User: The target is a YdhG-like domain-containing protein from Sphingobacteriaceae, possibly just one domain of it, and the binder is a nanobody.

Target sequence: MPAKNIDEYISGFPADIQRRLQEVRTAIKQAVPEAEEAIKYAIPTFVLNGNIVSFAAYKNHIGVYPVPKGDEKFERAIASFKAEKSTAQFRHNMPIPLQMISELTRLRVKEMSEEAAVKKIK

Starting nanobody: EVQLVESGGGLVQPGGSLRLSCVGSGRLDESFPMGWYRQAPGQEPEFLARIYIGDLLEYADSVKGRFTISRDLAKSTVYLQMDYLKPEDTAVYYCNAIDIESWKEAWGQGTQVTVSS

Folding the sequences together gives this model.
């Protein structure tokens, strides 16, 4: 059965992966404290007027998605972590750039707010 | 974009079995939860089963113990084994795949299953 919450999801991994998942979770929470935690399709998802960001542990990396569009500085900083399908991948044997994950999260909220405003006008 | 094609539907007597297949046109890796739904005429679609990342399984109570979901990622295929079929199982059966990394959904065209004497 899928985990019912993020604590349960994280508890199913080896200790070093648990610590890395908690760091990613904390970076998202600090960036957008009003977001709610959920599990969507068996993975951790943060919700604020829709799904803002999800993260999951894979065999060789932690994935964080979706990656929003940002300015040239953001795009340059995230380029080495981006994969197909607007996903950022952070390999288990490399440091996680937690400030970048926080910025990614803030950009996602802005992107969703702009998309919602366009929908209401139409 | 992933395209899905279901097969294996047909007419079967009560108590019988069918195995549905759903083949994806793209690469379906572990980032794609895949599931089965059904819809009878004039009714809302009903969730049946899903297989998630890490091969975690979920079943609706209405089919638990009779239906089995499985997959073969090398063939980009998900299966639904349906046993002890009842007339109430008559419906169009749909395969669904969700890319958890882009939040895009794909649905198949459906395959008819009819359980009748």
């Amino acid at each position: 059965m899928p985990a019912k919450n993020i604590d349960e999801y994280i508890s199913g991994f080896p200790a070093d992966i648990q610590r890395r998942l908690q760091e990613v979770r904390t970076a998202i929470k600090q960036a957008v404290p009003e977001a709610e935690e959920a599990i969507k399709y068996a993975i951790p998802t943060f919700v604020l007027n829709g799904n803002i960001v999800s993260f999951a542990a894979y065999k060789n990396h932690i994935g964080v998605y979706p990656v929003p569009k940002g300015d040239e500085k953001f795009e340059r900083a995230i380029a080495s972590f981006k994969a197909e399908k607007s996903t950022a991948q952070f390999r288990h044997n490399m440091p996680i750039p937690l400030q970048m994950i926080s910025e990614l999260t803030r950009l996602r909220v802005k992107e969703m707010s702009e998309e919602a405003a366009v929908k209401k006008i139409k | 974009e992933v395209q899905l094609v279901e097969s294996g539907g047909g007419l079967v007597q009560p108590g019988g079995s069918l195995r549905l297949s759903c083949v994806g046109s793209g690469r379906l890796d572990e980032s794609f939860p895949m599931g089965w739904y059904r819809q009878a005429p004039g009714q809302e679609p009903e969730f049946l089963a899903r297989i998630y990342i890490g091969d975690l399984l979920e079943y609706a109570d209405s089919v638990k113990g009779r239906f089995t979901i499985s997959r073969d990622l090398a063939k980009s295929t998900v299966y639904l084994q349906m046993d002890y079929l009842k007339p109430e199982d008559t419906a169009v059966y749909y395969c669904n795949a969700i890319d958890i990394e882009s939040w895009k959904e794909a649905w198949g065209q459906g395959t008819q299953v009819t359980v009748s004497s």

Where is the site?

Model: It spans target strand residues Lys40, Ile43, Tyr58 and Tyr65, and loops carrying Pro2, Tyr41, Ala42 and Lys85. Numbering is sequential along each chain, not an antibody scheme. All structures and outcomes here are computed, not measured. Each mutant is built on and compared with the reference, the best design so far.

User: Is the nanobody's Tyr52→Phe mutant likely to gain or lose affinity?

Model: Likely to lose it, so the reference stays. Tyr52 in CDR2 rests against target Pro2, Tyr41 and Ala42, while the mutant cannot be placed reliably. Only the hydroxyl is removed, so it seems to matter, though these contacts don't show why.

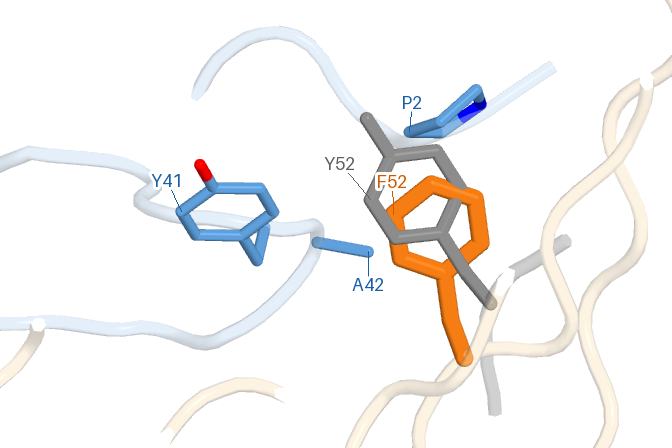
Tyr52→Phe beside target Pro2, Tyr41 and Ala42, with the old side chain gray, the new one orange and target residues blue. Here and below, any dashes link polar atoms that lie close in one sampled model; only those that persist from model to model count as bonds in the text.

User: Does Glu30→Asp with Asp99→Lys enhance binding?

Model: No, predicted binding falls. Glu30 in CDR1 lies against target Tyr58, and Asp99 in CDR3 has no consistent partner. The mutant's position is uncertain, and either the shortened acid or the reversed charge could be responsible.

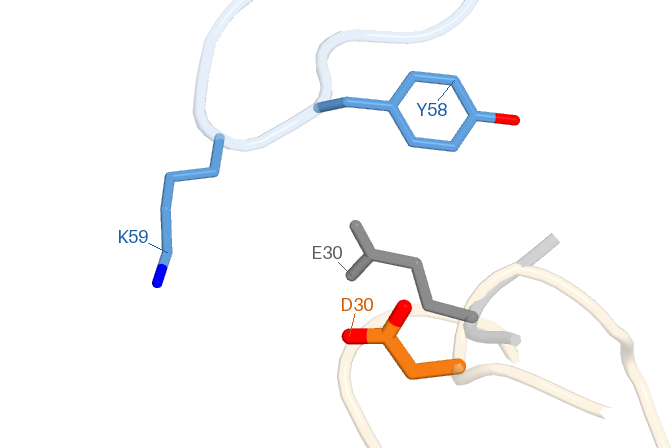
Glu30→Asp, overlaid on the earlier pose, near target Tyr58 and Lys59.

User: What do Arg27→Gln and Arg50→Phe together do to affinity?

Model: They lower it in the prediction. Arg27 in CDR1 grazes target Glu84, and Arg50 in CDR2 leans on target Tyr41. With both positive charges removed, no dependable binding mode emerges.

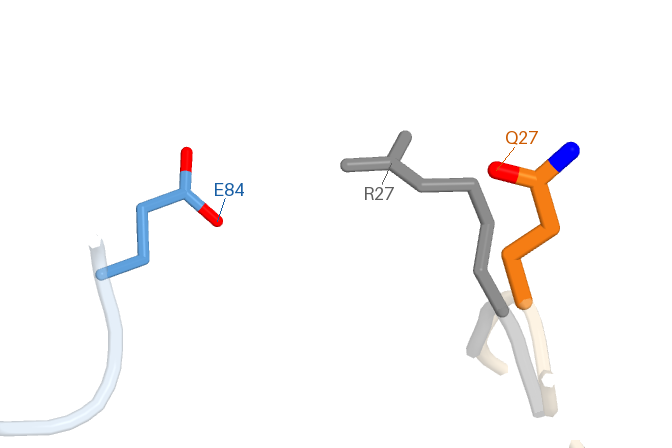
Arg27→Gln, overlaid on the earlier pose, near target Glu84.

User: Is binding better after Glu30→Trp plus Asp99→Glu, or not?

Model: It is predicted to be far worse. A bulky ring replaces the acid beside target Tyr58, the acid at 99 lengthens, and the complex becomes uncertain. The two effects can't be separated.

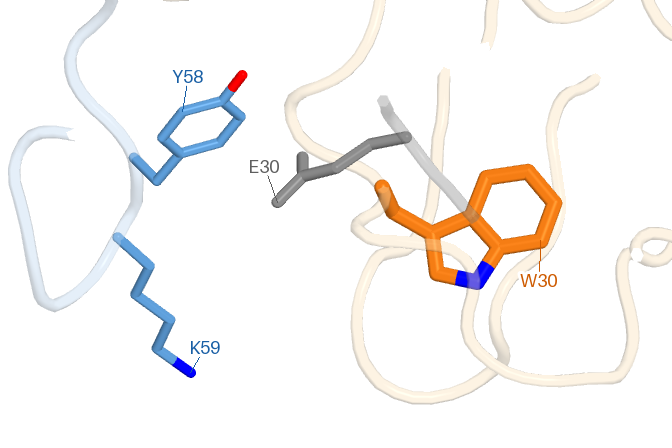
Glu30→Trp near target Tyr58 and Lys59.

User: Would Ile100→Tyr gain or lose affinity?

Model: It is likely to gain, and becomes the reference. Ile100 in CDR3 touches target Tyr65. Tyrosine keeps that contact, reaches target Tyr41 and Ile43, and hydrogen-bonds to the Tyr41 backbone. A ring with a polar tip plausibly suits a hydrophobic patch edged by exposed backbone.

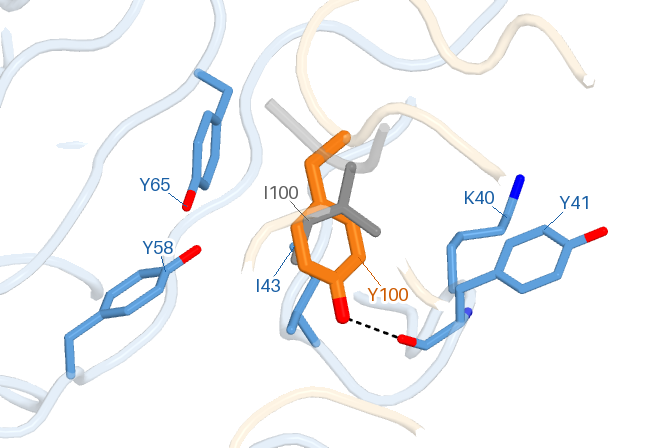
Ile100→Tyr among target Tyr41, Ile43 and Tyr65.

User: Does Glu101→Ser strengthen binding?

Model: Yes, predicted binding improves, and serine is kept. Glu101 in CDR3 lies against target Lys85 and Ser86 and hydrogen-bonds to Ser86 and Thr87. Serine instead touches Lys85 and bonds to its backbone, while binder Glu105 loses a hydrogen bond to target Tyr41. The contacts don't explain the gain, though a small polar residue may fit this loop more easily.

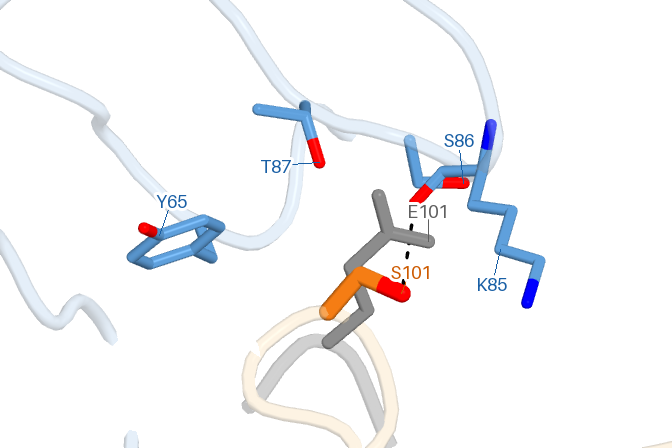
Glu101→Ser beside target Lys85, Ser86 and Thr87.

User: How do Arg27→Lys and Tyr52→Ile affect affinity?

Model: Predicted affinity drops sharply, with no trustworthy pose. Arg27 has no stable partner in this reference, so losing Tyr52's ring from target Pro2, Tyr41 and Ala42 is the likelier cause, though it isn't isolated.

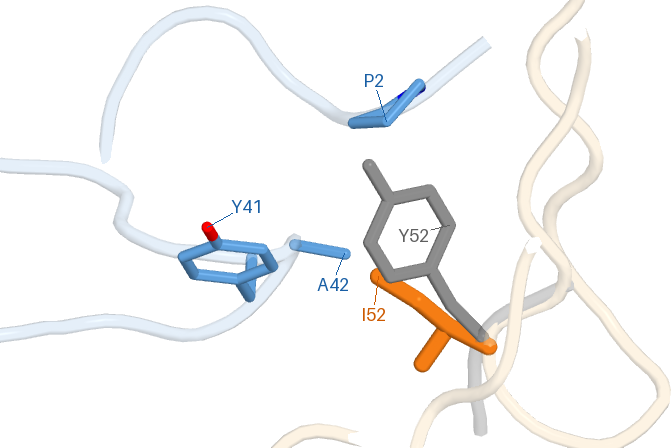
Tyr52→Ile, overlaid on the earlier pose, beside target Pro2, Tyr41 and Ala42.

User: Is binding better after Leu56→Val with Trp103→Met?

Model: Better, yes, as modelled, and both carry forward. In CDR2, valine keeps leucine's contacts with target Met1 and Pro2. In CDR3, methionine keeps tryptophan's contacts with target Tyr41 and Ile43 but leaves Lys40. Binder Glu105 regains its hydrogen bond to Tyr41. A flexible side chain may fit better here, but neither substitution can claim the credit alone.

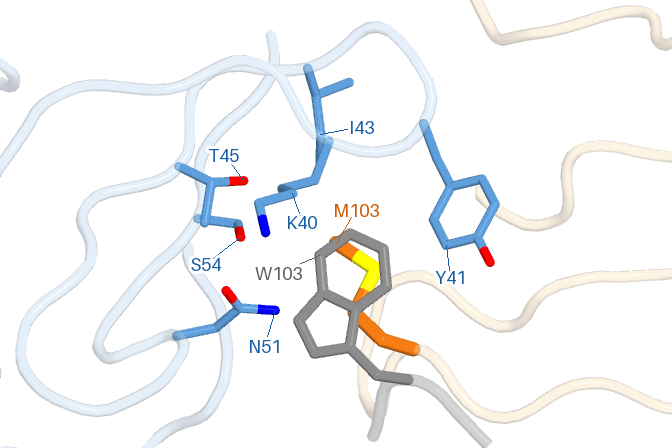
Trp103→Met near target Lys40, Tyr41 and Ile43.

User: Assess whether Glu30→Val with Tyr52→Val gains or loses affinity.

Model: It is likely to lose a great deal. Glu30 only brushes target Tyr58 here, whereas Tyr52 covers target Pro2, Tyr41 and Ala42. The mutant finds no convincing position. Valine may be too small to replace the ring, though position 30 could contribute.

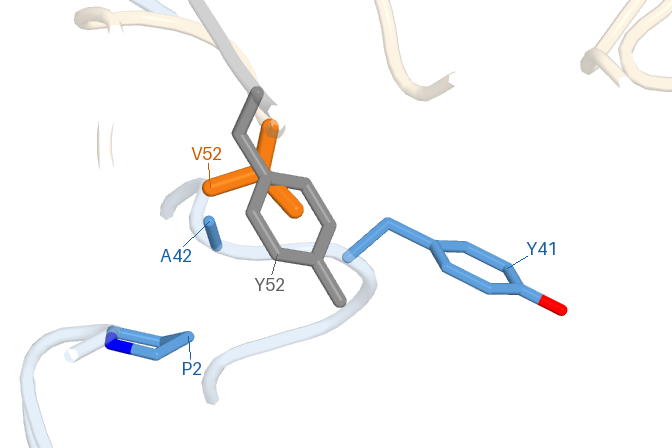
Tyr52→Val, overlaid on the earlier pose, beside target Pro2, Tyr41 and Ala42.

User: Does Tyr100→Phe with Ser101→Leu enhance binding?

Model: No, predicted binding is greatly reduced and the pose is unresolved. Phenylalanine lacks the hydroxyl that presumably bonds to target Tyr41's backbone, and leucine adds bulk beside target Lys85. Either could hurt.

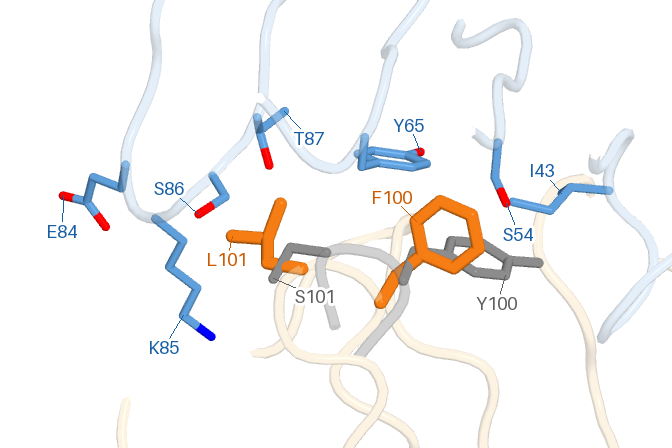
Tyr100→Phe and Ser101→Leu, overlaid on the earlier pose, near target Ile43, Tyr65 and Lys85.

User: What does reverting with Tyr100→Ile and Met103→Trp do?

Model: It lowers expected affinity steeply. Ile100 still touches target Tyr41 and Tyr65 but loses Ile43 and the backbone hydrogen bond. Trp103 keeps Tyr41 and trades Ile43 for target Asn51 and Pro66. Binder Phe32 and Ile53 gain contacts with target Lys85 and Ile43 respectively. However, binder Asp99 loses the salt bridge it now makes with Lys85, and Glu105 its bond to Tyr41. The added packing apparently can't compensate.

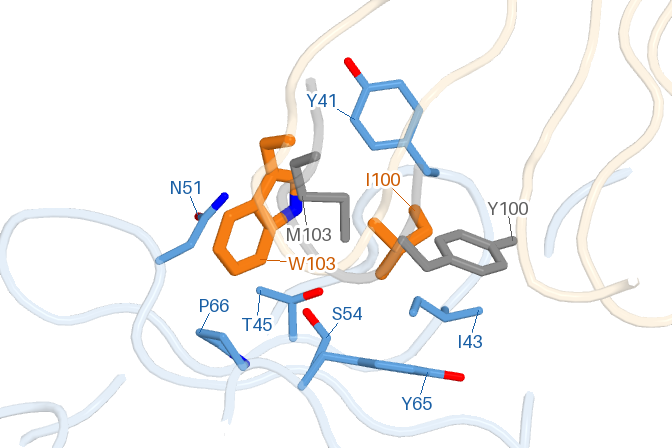
Met103→Trp and Tyr100→Ile among target Tyr41, Ile43, Asn51, Tyr65 and Pro66.

User: Is binding better after Ile98→Val, or not?

Model: It is far worse in the prediction. Both side chains at this CDR3 position sit against target Tyr41, so the contacts don't account for the drop.

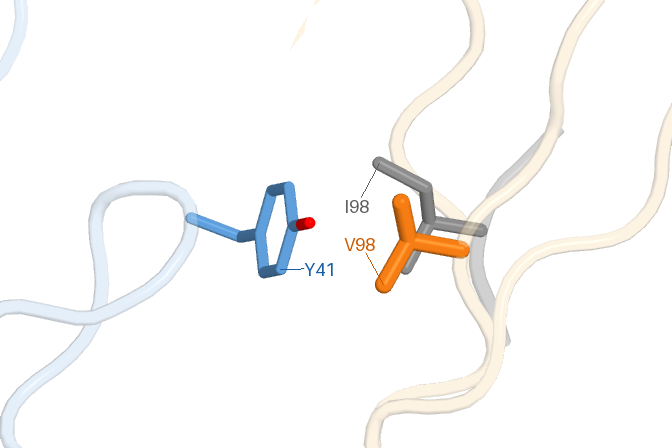
Ile98→Val beside target Tyr41.

User: Is Ile53→Pro together with Ile98→Val likely to gain or lose affinity?

Model: Likely to gain, and the pair enters the reference. Pro53 in CDR2 keeps isoleucine's contact with target Tyr58, Val98 stays on target Tyr41, and binder Glu105 now also nestles against Tyr41. Since Val98 alone fares badly, proline makes the difference in this background, perhaps by stiffening its loop. Whether it helps without Val98 is unknown.

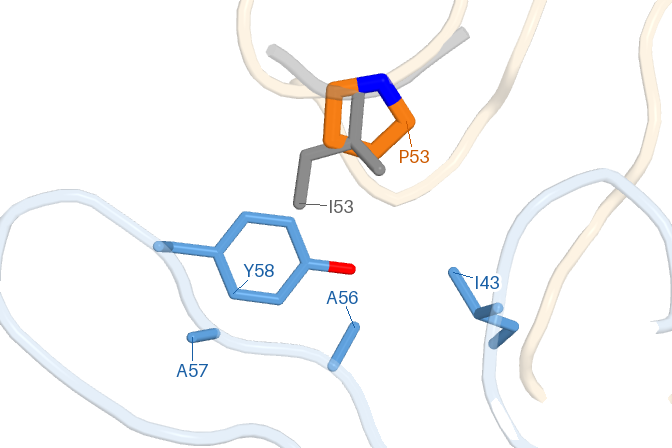
Ile53→Pro near target Ile43 and Tyr58.

User: Does Tyr52→Leu with Glu58→Ile improve binding?

Model: No, modelled binding is much weaker, with no reliable placement. Both original CDR2 residues touch target Pro2, and Tyr52 also meets target Tyr41 and Ala42. This fits a need for tyrosine at 52, though Glu58's share is unknown.

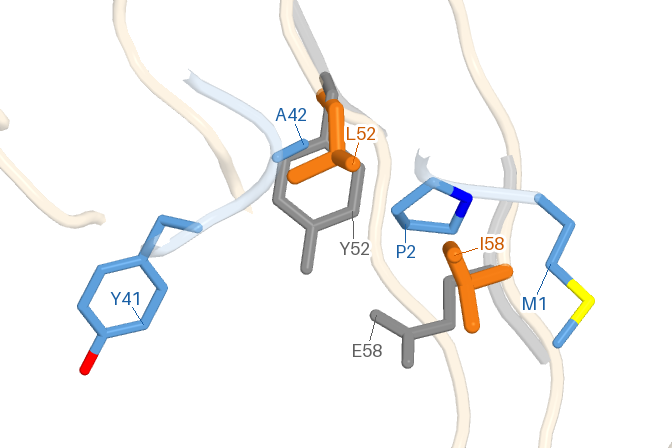
Tyr52→Leu and Glu58→Ile, overlaid on the earlier pose, near target Pro2, Tyr41 and Ala42.

User: What does Glu30→Leu do to affinity?

Model: It lowers it greatly, by prediction. Glu30 rests on target Tyr58, but leucine finds no lasting partner. Binder Leu57 also loses a backbone-to-backbone hydrogen bond with target Met1, and Asp99 its salt bridge with target Lys85. These wider losses suggest that glutamate helps set the binder's orientation.

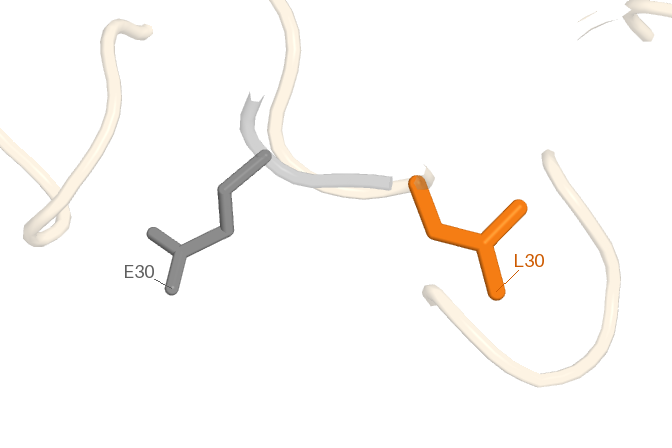
Glu30→Leu, with the old binder overlaid on the new pose and no target residue close enough to draw.

User: Is binding better with Asp99→Tyr and Tyr100→Gln?

Model: No, it is expected to be far worse, and the arrangement is uncertain. The pair removes both the charge that meets target Lys85 and the ring that spans target Tyr41, Ile43 and Tyr65.

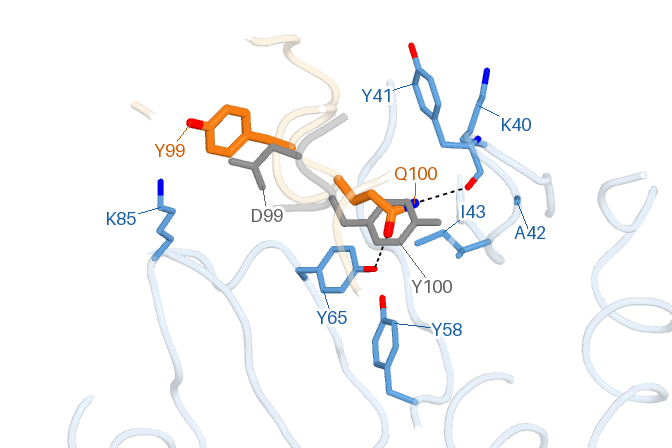
Tyr100→Gln and Asp99→Tyr near target Tyr41, Ile43, Tyr65 and Lys85.

User: Would Ser101→Val gain or lose affinity?

Model: It is likely to lose heavily. Serine here only skims target Tyr65, Pro66 and the Lys85 to Thr87 loop, whereas valine presses on target Ser86. Binder Ser31 and Met103 pick up target Tyr58 and Lys40 respectively, but Asp99's salt bridge disappears. A branched, nonpolar side chain may nudge CDR3 out of place.

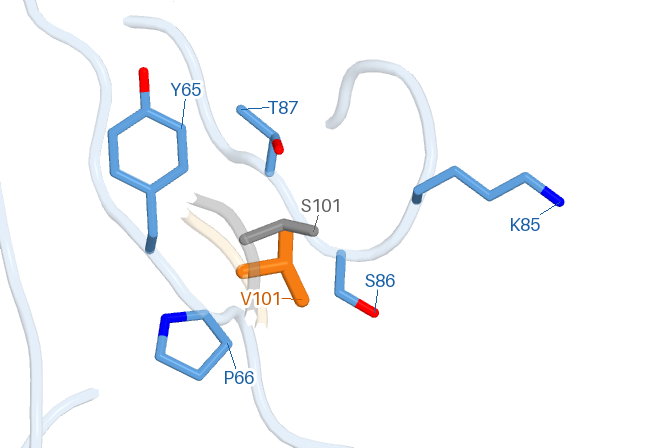
Ser101→Val beside target Lys85, Ser86 and Thr87.

User: Does Val56→Phe with Met103→Tyr enhance binding?

Model: No, predicted binding falls sharply, without a credible pose. Val56 touches target Pro2, and Met103 lies on target Tyr41 and Ile43. Rings may crowd either spot.

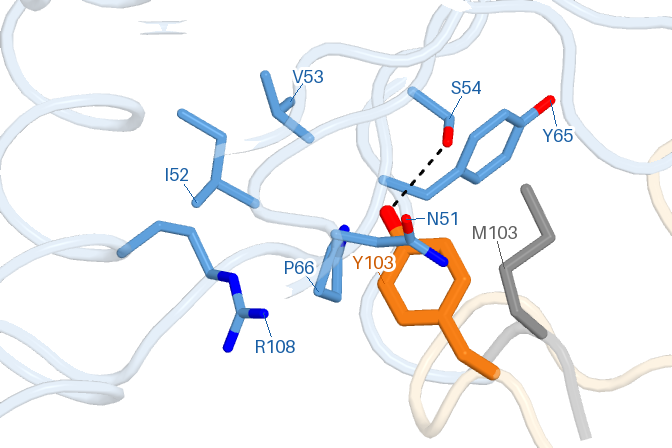
Met103→Tyr near target Asn51, Ser54, Tyr65 and Pro66.

User: Which design is best overall?

Model: The one carrying Ile53→Pro, Leu56→Val, Ile98→Val, Tyr100 in place of isoleucine, Glu101→Ser and Trp103→Met. It is predicted to bind far better than the start, with a confidently modelled interface.

Its sequence: EVQLVESGGGLVQPGGSLRLSCVGSGRLDESFPMGWYRQAPGQEPEFLARIYPGDVLEYADSVKGRFTISRDLAKSTVYLQMDYLKPEDTAVYYCNAVDYSSMKEAWGQGTQVTVSS

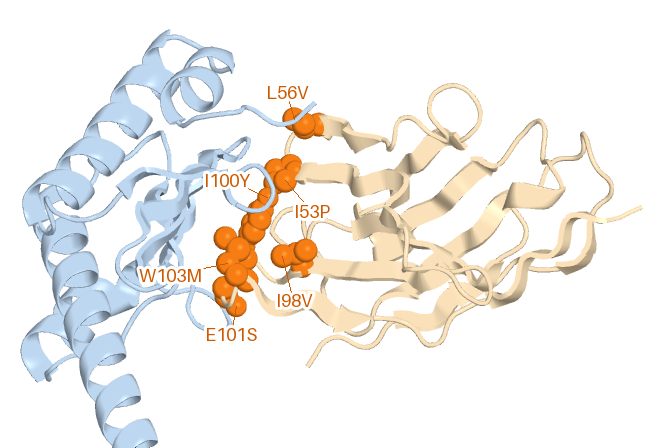
The whole final complex, with the target pale blue, the binder pale orange and side chains that differ from the start as orange spheres.

User: What does this target want from a binder?

Model: The predictions favor surrounding target Tyr41, which binder Arg50, Tyr52, Val98, Tyr100, Met103 and Glu105 all touch. The clearest preferences are tyrosine at 100, for its packing and backbone hydrogen bond, and tyrosine at 52, covering target Pro2 and Ala42.

Around that core, they favor Glu30 and Pro53 against target Tyr58, and small, polar Ser101 near the target's Lys85 loop. Asp99 pairs with Lys85 and Arg27 with target Glu84, though neither is varied alone. Val56 and flexible Met103 are supported as a pair.

They disfavor replacing either tyrosine, putting hydrophobic residues at 30 or 101, adding rings at 56 and 103 together, and shortening Ile98 without Pro53.